The target was a bacterial protein described as a leucine rich repeat variant, and the sequence used may represent just one of its domains. Its binding site was a largely helical surface carrying several arginines among aromatic and polar side chains. The binder was an 87-residue helical miniprotein. No binding measurements enter this account, and every structure and outcome was computed.

Target sequence: MIGSADEFVRLRTSDEPDEYRRAAMDEAPESVWLEVVQAYPEMRRWVAHNKTVPMSVLNLLAADQDEDVRIAVAQKGKLTADLFSQLSRDPSPTVRQRIASNAKTPTAVRERLASDADESVATEARTRLG

Starting binder: MPFYKLLKFLNKEEKIKIFEEKFEKLKELYKEAEKSGKLSEEAEEIFFELSDILNKIEDLYFSFMFAADDDNPVEIMEDVLEKLKKQ

The two are predicted to dock like this:
């Protein structure tokens, strides 16, 4: 139970596993996540990493200008069909490759990625389709 | 002493050795989970202990944490271990 953006940042940057595990596992109110996203841009990939983060926050991060943040979202196993589709069309071939490799990516999305203009993306999608 | 407190006293070589030992047990537990359909609490604890070793090596940590959602989690975890040895 994380009560503030400052607490999240403290937990995530702690040298104590007990604390940075909480940053990865604990719930927080949506308003706390939004505060982290606005006040601590360097922490956005760690917000995406949290196992309890609401889908509303993941939707926001999926449109982040920083490709490393969008990559972190693309690796999540519990994305909506809309997010899989959105990230599969991301301008970054690295983001699209992560969607092609994601075990939960819908087959229809992976099939489209099998014809991706980037050879690495297309190869990954075809390998996963088997 | 709790595992995470031990990490503070370990050098790189000791961390790798412990990772290898716990990973062998985790592999056994993943095989049991394929039969039962459920990952045991013991497997989850070992998984997080291994992730603690990786926490400061962000690329390996992210790869390891997402391995549990893959169809071939053990293969990904083996790749992470090999990369850890090369750090």
């Amino acid at each position: 139970m994380i009560g503030s953006a400052d607490e999240f940042v403290r937990l995530r940057t702690s040298d104590e596993p007990d604390e940075y595990r909480r940053a990865a596992m604990d719930e927080a109110p949506e308003s706390v996540w939004l505060e982290v996203v606005q006040a601590y841009p360097e922490m956005r990939r760690w917000v995406a990493h949290n196992k309890t983060v609401p889908m509303s926050v993941l939707n926001l991060l999926a449109a982040d200008q920083d490709e490393d943040v969008r990559i972190a979202v693309a690796q999540k196993g519990k994305l909506t069909a809309d997010l899989f589709s959105q990230l599969s069309r991301d301008p970054s071939p690295t983001v699209r490759q992560r969607i092609a490799s994601n075990a939960k990516t819908p087959t229809a999305v992976r099939e489209r990625l099998a014809s991706d203009a980037d050879e690495s993306v297309a190869t990954e999608a075809r390998t996963r389709l088997g | 002493m709790p595992f995470y407190k031990l990490l503070k006293f370990l050098n790189k070589e000791e961390k790798i050795k412990i990772f290898e030992e716990k990973f062998e047990k985790l592999k056994e537990l993943y095989k049991e989970a394929e039969k039962s359909g459920k990952l045991s609490e013991e497997a989850e604890e070992i998984f997080f202990e291994l992730s603690d070793i990786l926490n400061k090596i962000e690329d390996l940590y992210f790869s390891f944490m997402f391995a549990a959602d893959d169809d071939n989690p053990v293969e990904i975890m083996e790749d992470v271990l090999e990369k850890l040895k090369k750090q």

In the starting model, binder helix 3 lay against the target's Arg12, Pro17, Tyr20 and Arg21. Helix 4 crossed the target's Arg45, Trp46 and His49 and extended toward Gln75, and the loop after it reached Arg128. Each mutant was built from the best design so far, the current lead, and compared with it.

The first mutant combined E58P and S63D in helix 4, and these swaps presumably made the binder far superior to the starting design. Glu58 had formed a salt bridge with the target's Arg45 and rested against Trp46, whereas Pro58 kept only the Trp46 contact. Ser63 had lacked a lasting partner, but Asp63 hydrogen-bonded to the target's Gln75 and paired with Arg98. The binder's Phe62 and Phe66 also gained contacts with Ala72 and Arg98, respectively. A carboxylate suits this basic patch, and proline is often tolerated at the start of a helix, but neither swap was tested alone. Both were carried forward.

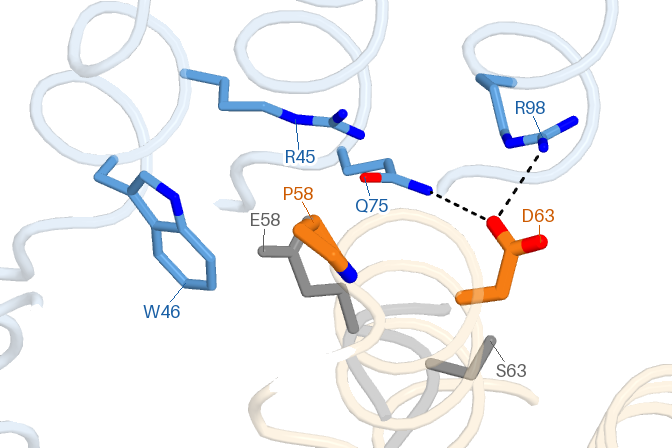
E58P and S63D with the target's Arg45, Trp46, Gln75 and Arg98, showing old side chains in gray, new ones in orange and target residues in blue. Dashes in these pictures mark polar contacts in a single prediction; a bond that most other predictions lack is treated as absent in the text.

After F66E, also in helix 4, the predicted affinity for the target was lower. Phe66 had lain across the target's Gln75, Arg98, Ser101 and Asn102. Glu66 instead paired with Lys51 and Lys76 as the binder shifted, and the salt bridge from its Asp70 to the target's Arg128 broke. The new charge pairs apparently could not replace the broad contact of a ring.

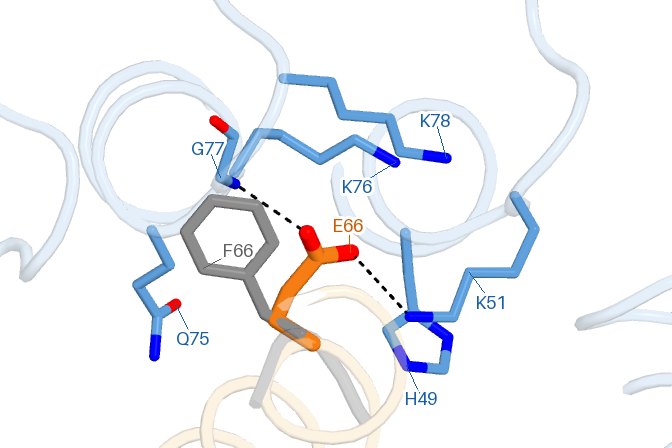
F66E with the target's Lys51, Gln75, Lys76 and Gly77, the old binder overlaid on the new pose.

Relative to the current lead, Y61E made the modelled interaction much weaker. Tyr61, in helix 4, had leaned against the target's Trp46 and His49 and hydrogen-bonded to the histidine. With glutamate there, the binder could not be placed reliably, suggesting that a carboxylate was a poor partner for these rings.

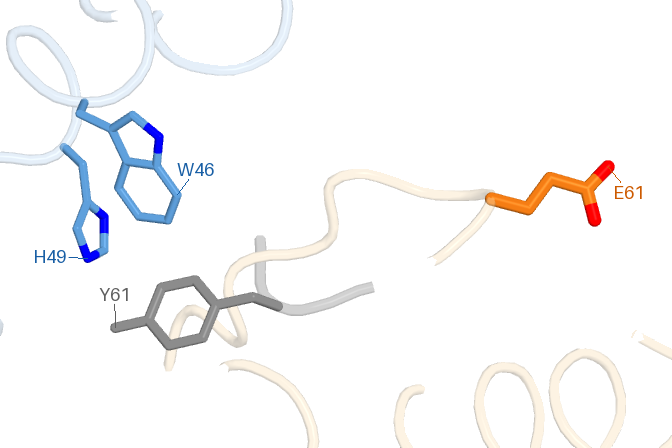
Y61E with the target's Trp46 and His49, the mutant overlaid on the earlier pose.

For this binder, F66K was predicted to hinder binding. Lys66 kept the contact with the target's Gln75, lost those with Ser101 and Asn102, and brought a positive charge near Arg98. Repulsion may have contributed, but since both charges had fared worse than phenylalanine, loss of the ring was the simpler explanation.

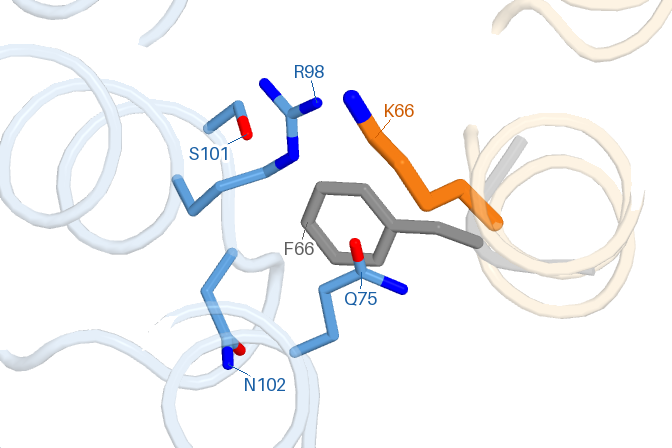
F66K with the target's Gln75, Arg98, Ser101 and Asn102.

The swap Y61G presumably left the binder far inferior to the current lead. No dependable binding arrangement emerged. Glycine offers no side chain to cover the target's Trp46 and His49, and its flexibility may also have loosened helix 4.

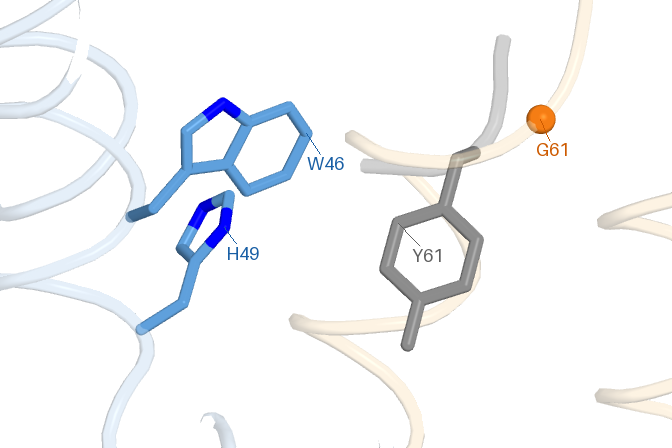
Y61G with the target's Trp46 and His49.

After D70Y, in the loop following helix 4, the computed affinity was much lower. Asp70 had paired with the target's Arg128, whereas Tyr70 lay against Asn102 and Ala103 and hydrogen-bonded to the backbone of Gln75. The binder moved, and its Asp63 lost the salt bridge to Arg98. The bulky ring seemed to fit only at the expense of existing polar contacts.

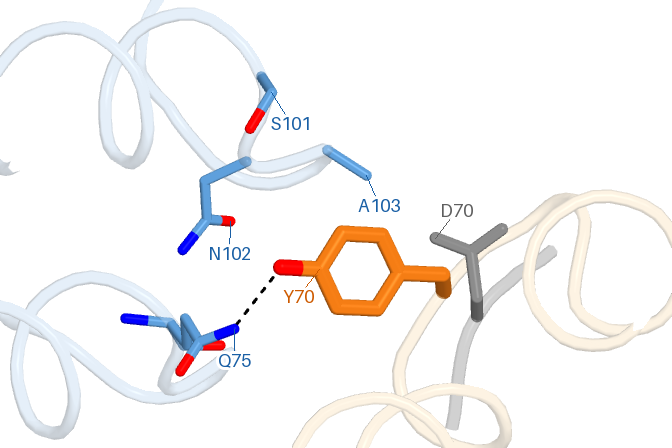
D70Y with the target's Gln75, Ser101, Asn102 and Ala103, the old binder overlaid on the new pose.

The next mutant carried Y61L and V74I, which together made the predicted interaction weaker than that of the current lead. Leu61 still met the target's Trp46 but gave up both the packing and the hydrogen bond with His49. Position 74, in helix 5, had no persistent target contact with either side chain. The loss at His49 was a plausible cause, although an indirect effect of Ile74 could not be excluded.

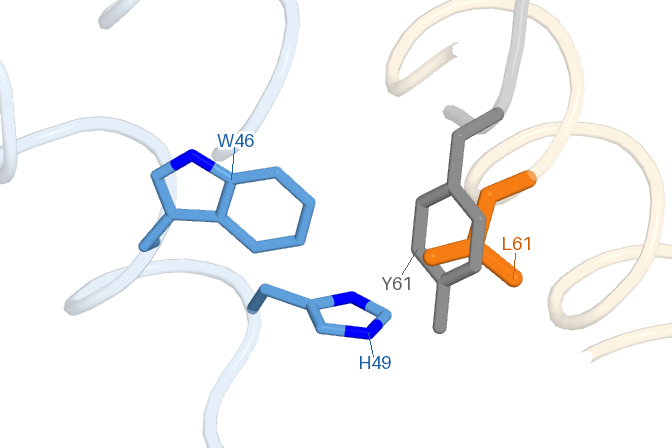
Y61L with the target's Trp46 and His49.

In helix 4, M65Y was predicted to help binding. Met65 had only grazed the target's His49, whereas Tyr65 settled against it. A flat, rigid ring probably covered the histidine better than a flexible methionine did, and the gain came even though the binder's Tyr61 lost its hydrogen bond to that residue. This mutant became the current lead.

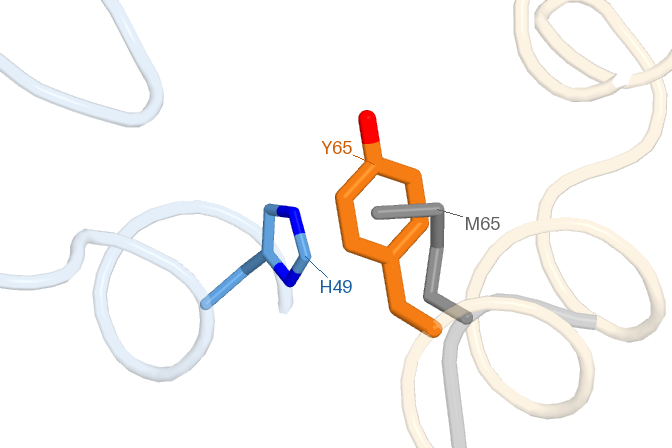
M65Y with the target's His49.

Together, D52W and Y65S presumably made the binder far inferior to the current lead. Asp52, in helix 3, had touched the target's Pro17, hydrogen-bonded to Tyr20 and paired with Arg21, while Tyr65 had covered His49. The mutant had no trustworthy docked structure. Tryptophan cannot form the salt bridge and serine is too small to replace a ring, so either swap or both could have been responsible.

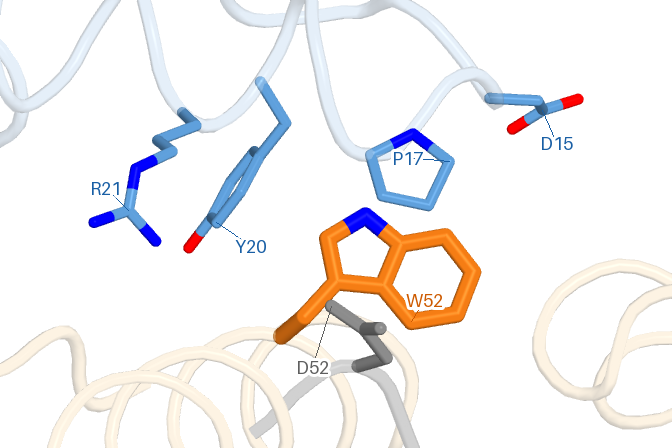
D52W with the target's Asp15, Pro17, Tyr20 and Arg21.

After K56R, in the loop between helices 3 and 4, the expected affinity was much lower. Arg56 preserved the salt bridge that Lys56 had made with the target's Asp15, and it added packing and a backbone hydrogen bond at Thr13. Elsewhere, the binder's Phe66 lost touch with Arg98. These contacts did not readily explain so large a decline from a conservative swap.

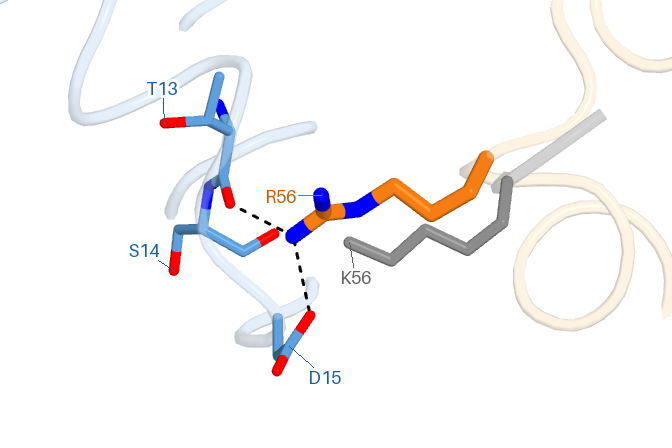
K56R with the target's Thr13, Ser14 and Asp15.

Relative to the current lead, A33S with F62K made the modelled interaction much weaker, and the binder's position became uncertain. Ala33, in helix 2, had made no sustained contact with the target. Phe62, in helix 4, had nestled among the target's Arg45, Trp46, His49 and Ala72. Replacing that ring with a positive charge beside an arginine was the likelier cause, though the swaps were not separated.

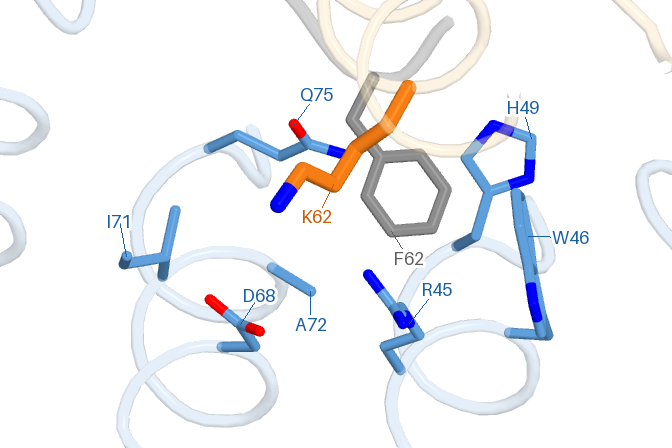
F62K with the target's Arg45, Trp46, His49 and Ala72.

For this binder, D59P was predicted to hinder binding severely. Asp59, early in helix 4, had formed a salt bridge with the target's Arg45 despite lying near the similarly charged Asp68. The mutant yielded no credible complex. Proline removed the charge and, directly after Pro58, may also have distorted the backbone.

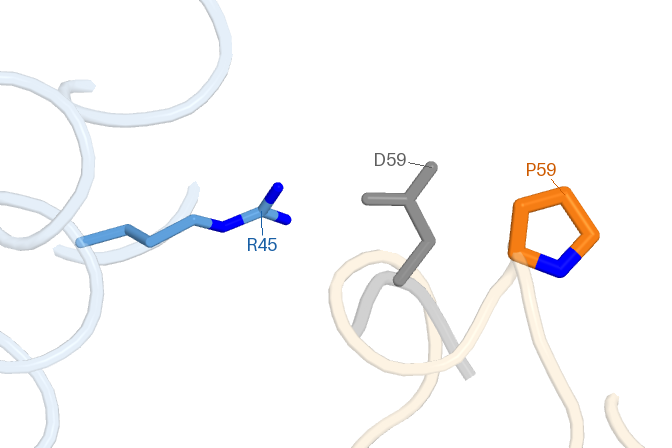
D59P with the target's Arg45, the mutant overlaid on the earlier pose.

Made alone, Y61L presumably left the binder on par with the current lead, which was retained. Leu61 again kept the target's Trp46 and lost His49, and the binder's Tyr4 lost a hydrogen bond to Glu16. This time, however, Tyr65 was present to cover His49, and Tyr61 no longer had a hydrogen bond to surrender. Either that changed background or the absence of V74I could explain the milder result.

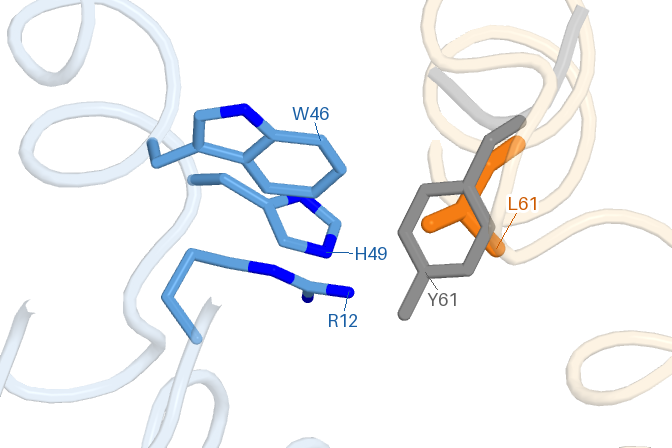
Y61L with the target's Arg12, Trp46 and His49.

After Y61A, the predicted affinity was much lower, and the model gave no reliable placement for the binder. A methyl group was presumably too short to reach the target's Trp46 as tyrosine and leucine had. Taken with the glutamate and glycine mutants, this pointed to a need for hydrophobic bulk at position 61.

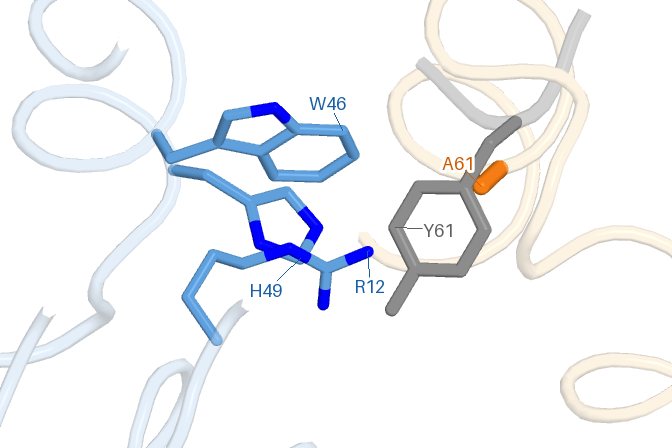
Y61A with the target's Arg12, Trp46 and His49.

Relative to the current lead, D70N made the computed interaction stronger. Asn70 exchanged the salt bridge with the target's Arg128 for a hydrogen bond and also bonded to the side chain and backbone of Ser101. The binder's neighboring Asp71 took over the pairing with Arg128, although its Lys83 came near the target's positive Arg98. An amide can both donate and accept hydrogen bonds, which probably suited this polar corner while avoiding the bulk of tyrosine. The swap was carried forward.

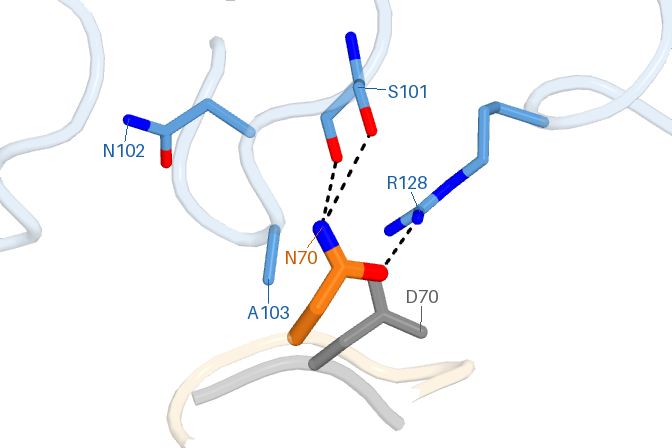
D70N with the target's Ser101, Asn102, Ala103 and Arg128.

In helix 3, F48N was predicted to hinder binding. Like Phe48, Asn48 lay against the target's Arg21 and hydrogen-bonded to it through the backbone, so the contacts offered no clear explanation. The smaller, polar side chain may have covered the arginine less well or supported the helix less effectively.

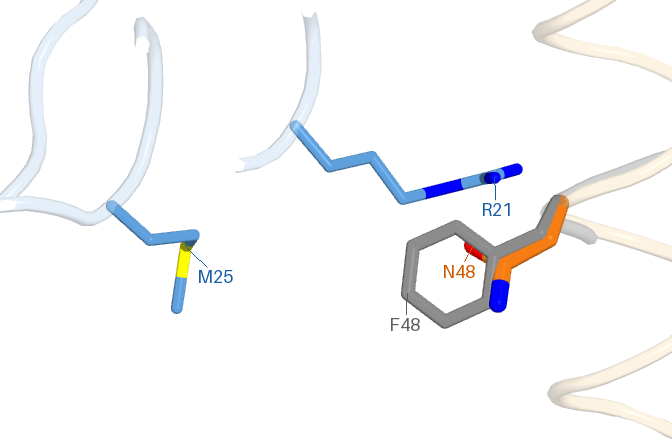
F48N with the target's Arg21 and Met25.

The swap D63E presumably made the binder far inferior to the current lead. Asp63 had engaged the target's Gln75 and Arg98, but Glu63 held neither, and the binder's Phe48 lost its backbone hydrogen bond to Arg21. Since the charge was unchanged, the extra methylene group probably put the carboxylate out of position.

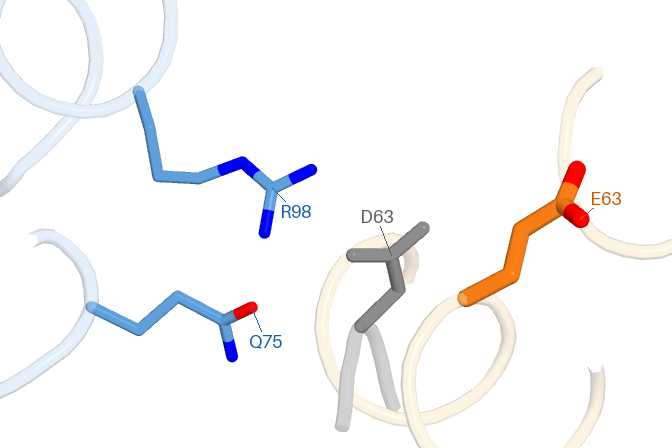
D63E with the target's Gln75 and Arg98.

The best design overall carried E58P, S63D, M65Y and D70N. It was predicted to bind far better than the starting binder, and its interface was modelled with confidence.

Final binder: MPFYKLLKFLNKEEKIKIFEEKFEKLKELYKEAEKSGKLSEEAEEIFFELSDILNKIPDLYFDFYFAADNDNPVEIMEDVLEKLKKQ

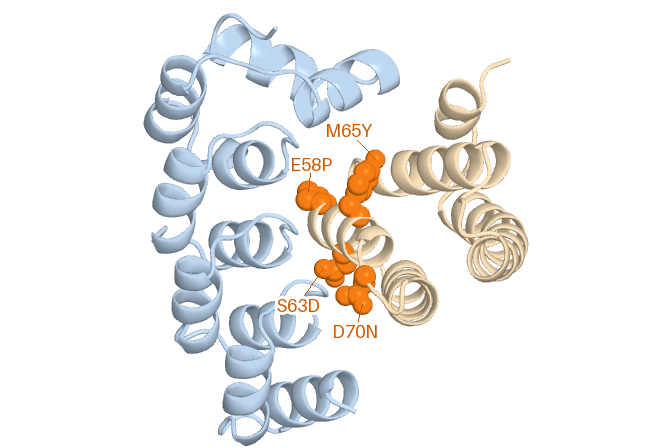
The final complex, with the target in pale blue, the binder in pale orange and the side chains that differ from the start as orange spheres.

For this target, the predictions favored a hydrophobic face on helix 4, laid over the target's Trp46 and His49 and extending toward Gln75 and Arg98. Binder position 61 called for a large side chain, with tyrosine serving throughout and leucine matching it in the Tyr65 background. Tyrosine was preferred to methionine at 65 and phenylalanine to either charge at 66. Phe62 sat at the center of this face, though it was changed only in a double mutant, and Pro58 bordered it.

Around that face, the predictions favored short polar side chains: Asp59 for the target's Arg45, Asp63 for Gln75 and Arg98, and Asn70 for Ser101 and Arg128, supported by Asp71. At the other end, they favored keeping Phe48 against the target's Arg21 and Lys56 opposite Asp15, with weaker evidence for Asp52 beside Tyr20 and Arg21. They argued against small or acidic residues at 61, charges in place of the interface rings, proline at 59 and a bulky ring at 70. Even swaps that preserved charge were strongly disfavored at 56 and 63, suggesting that side-chain length and shape mattered there as well.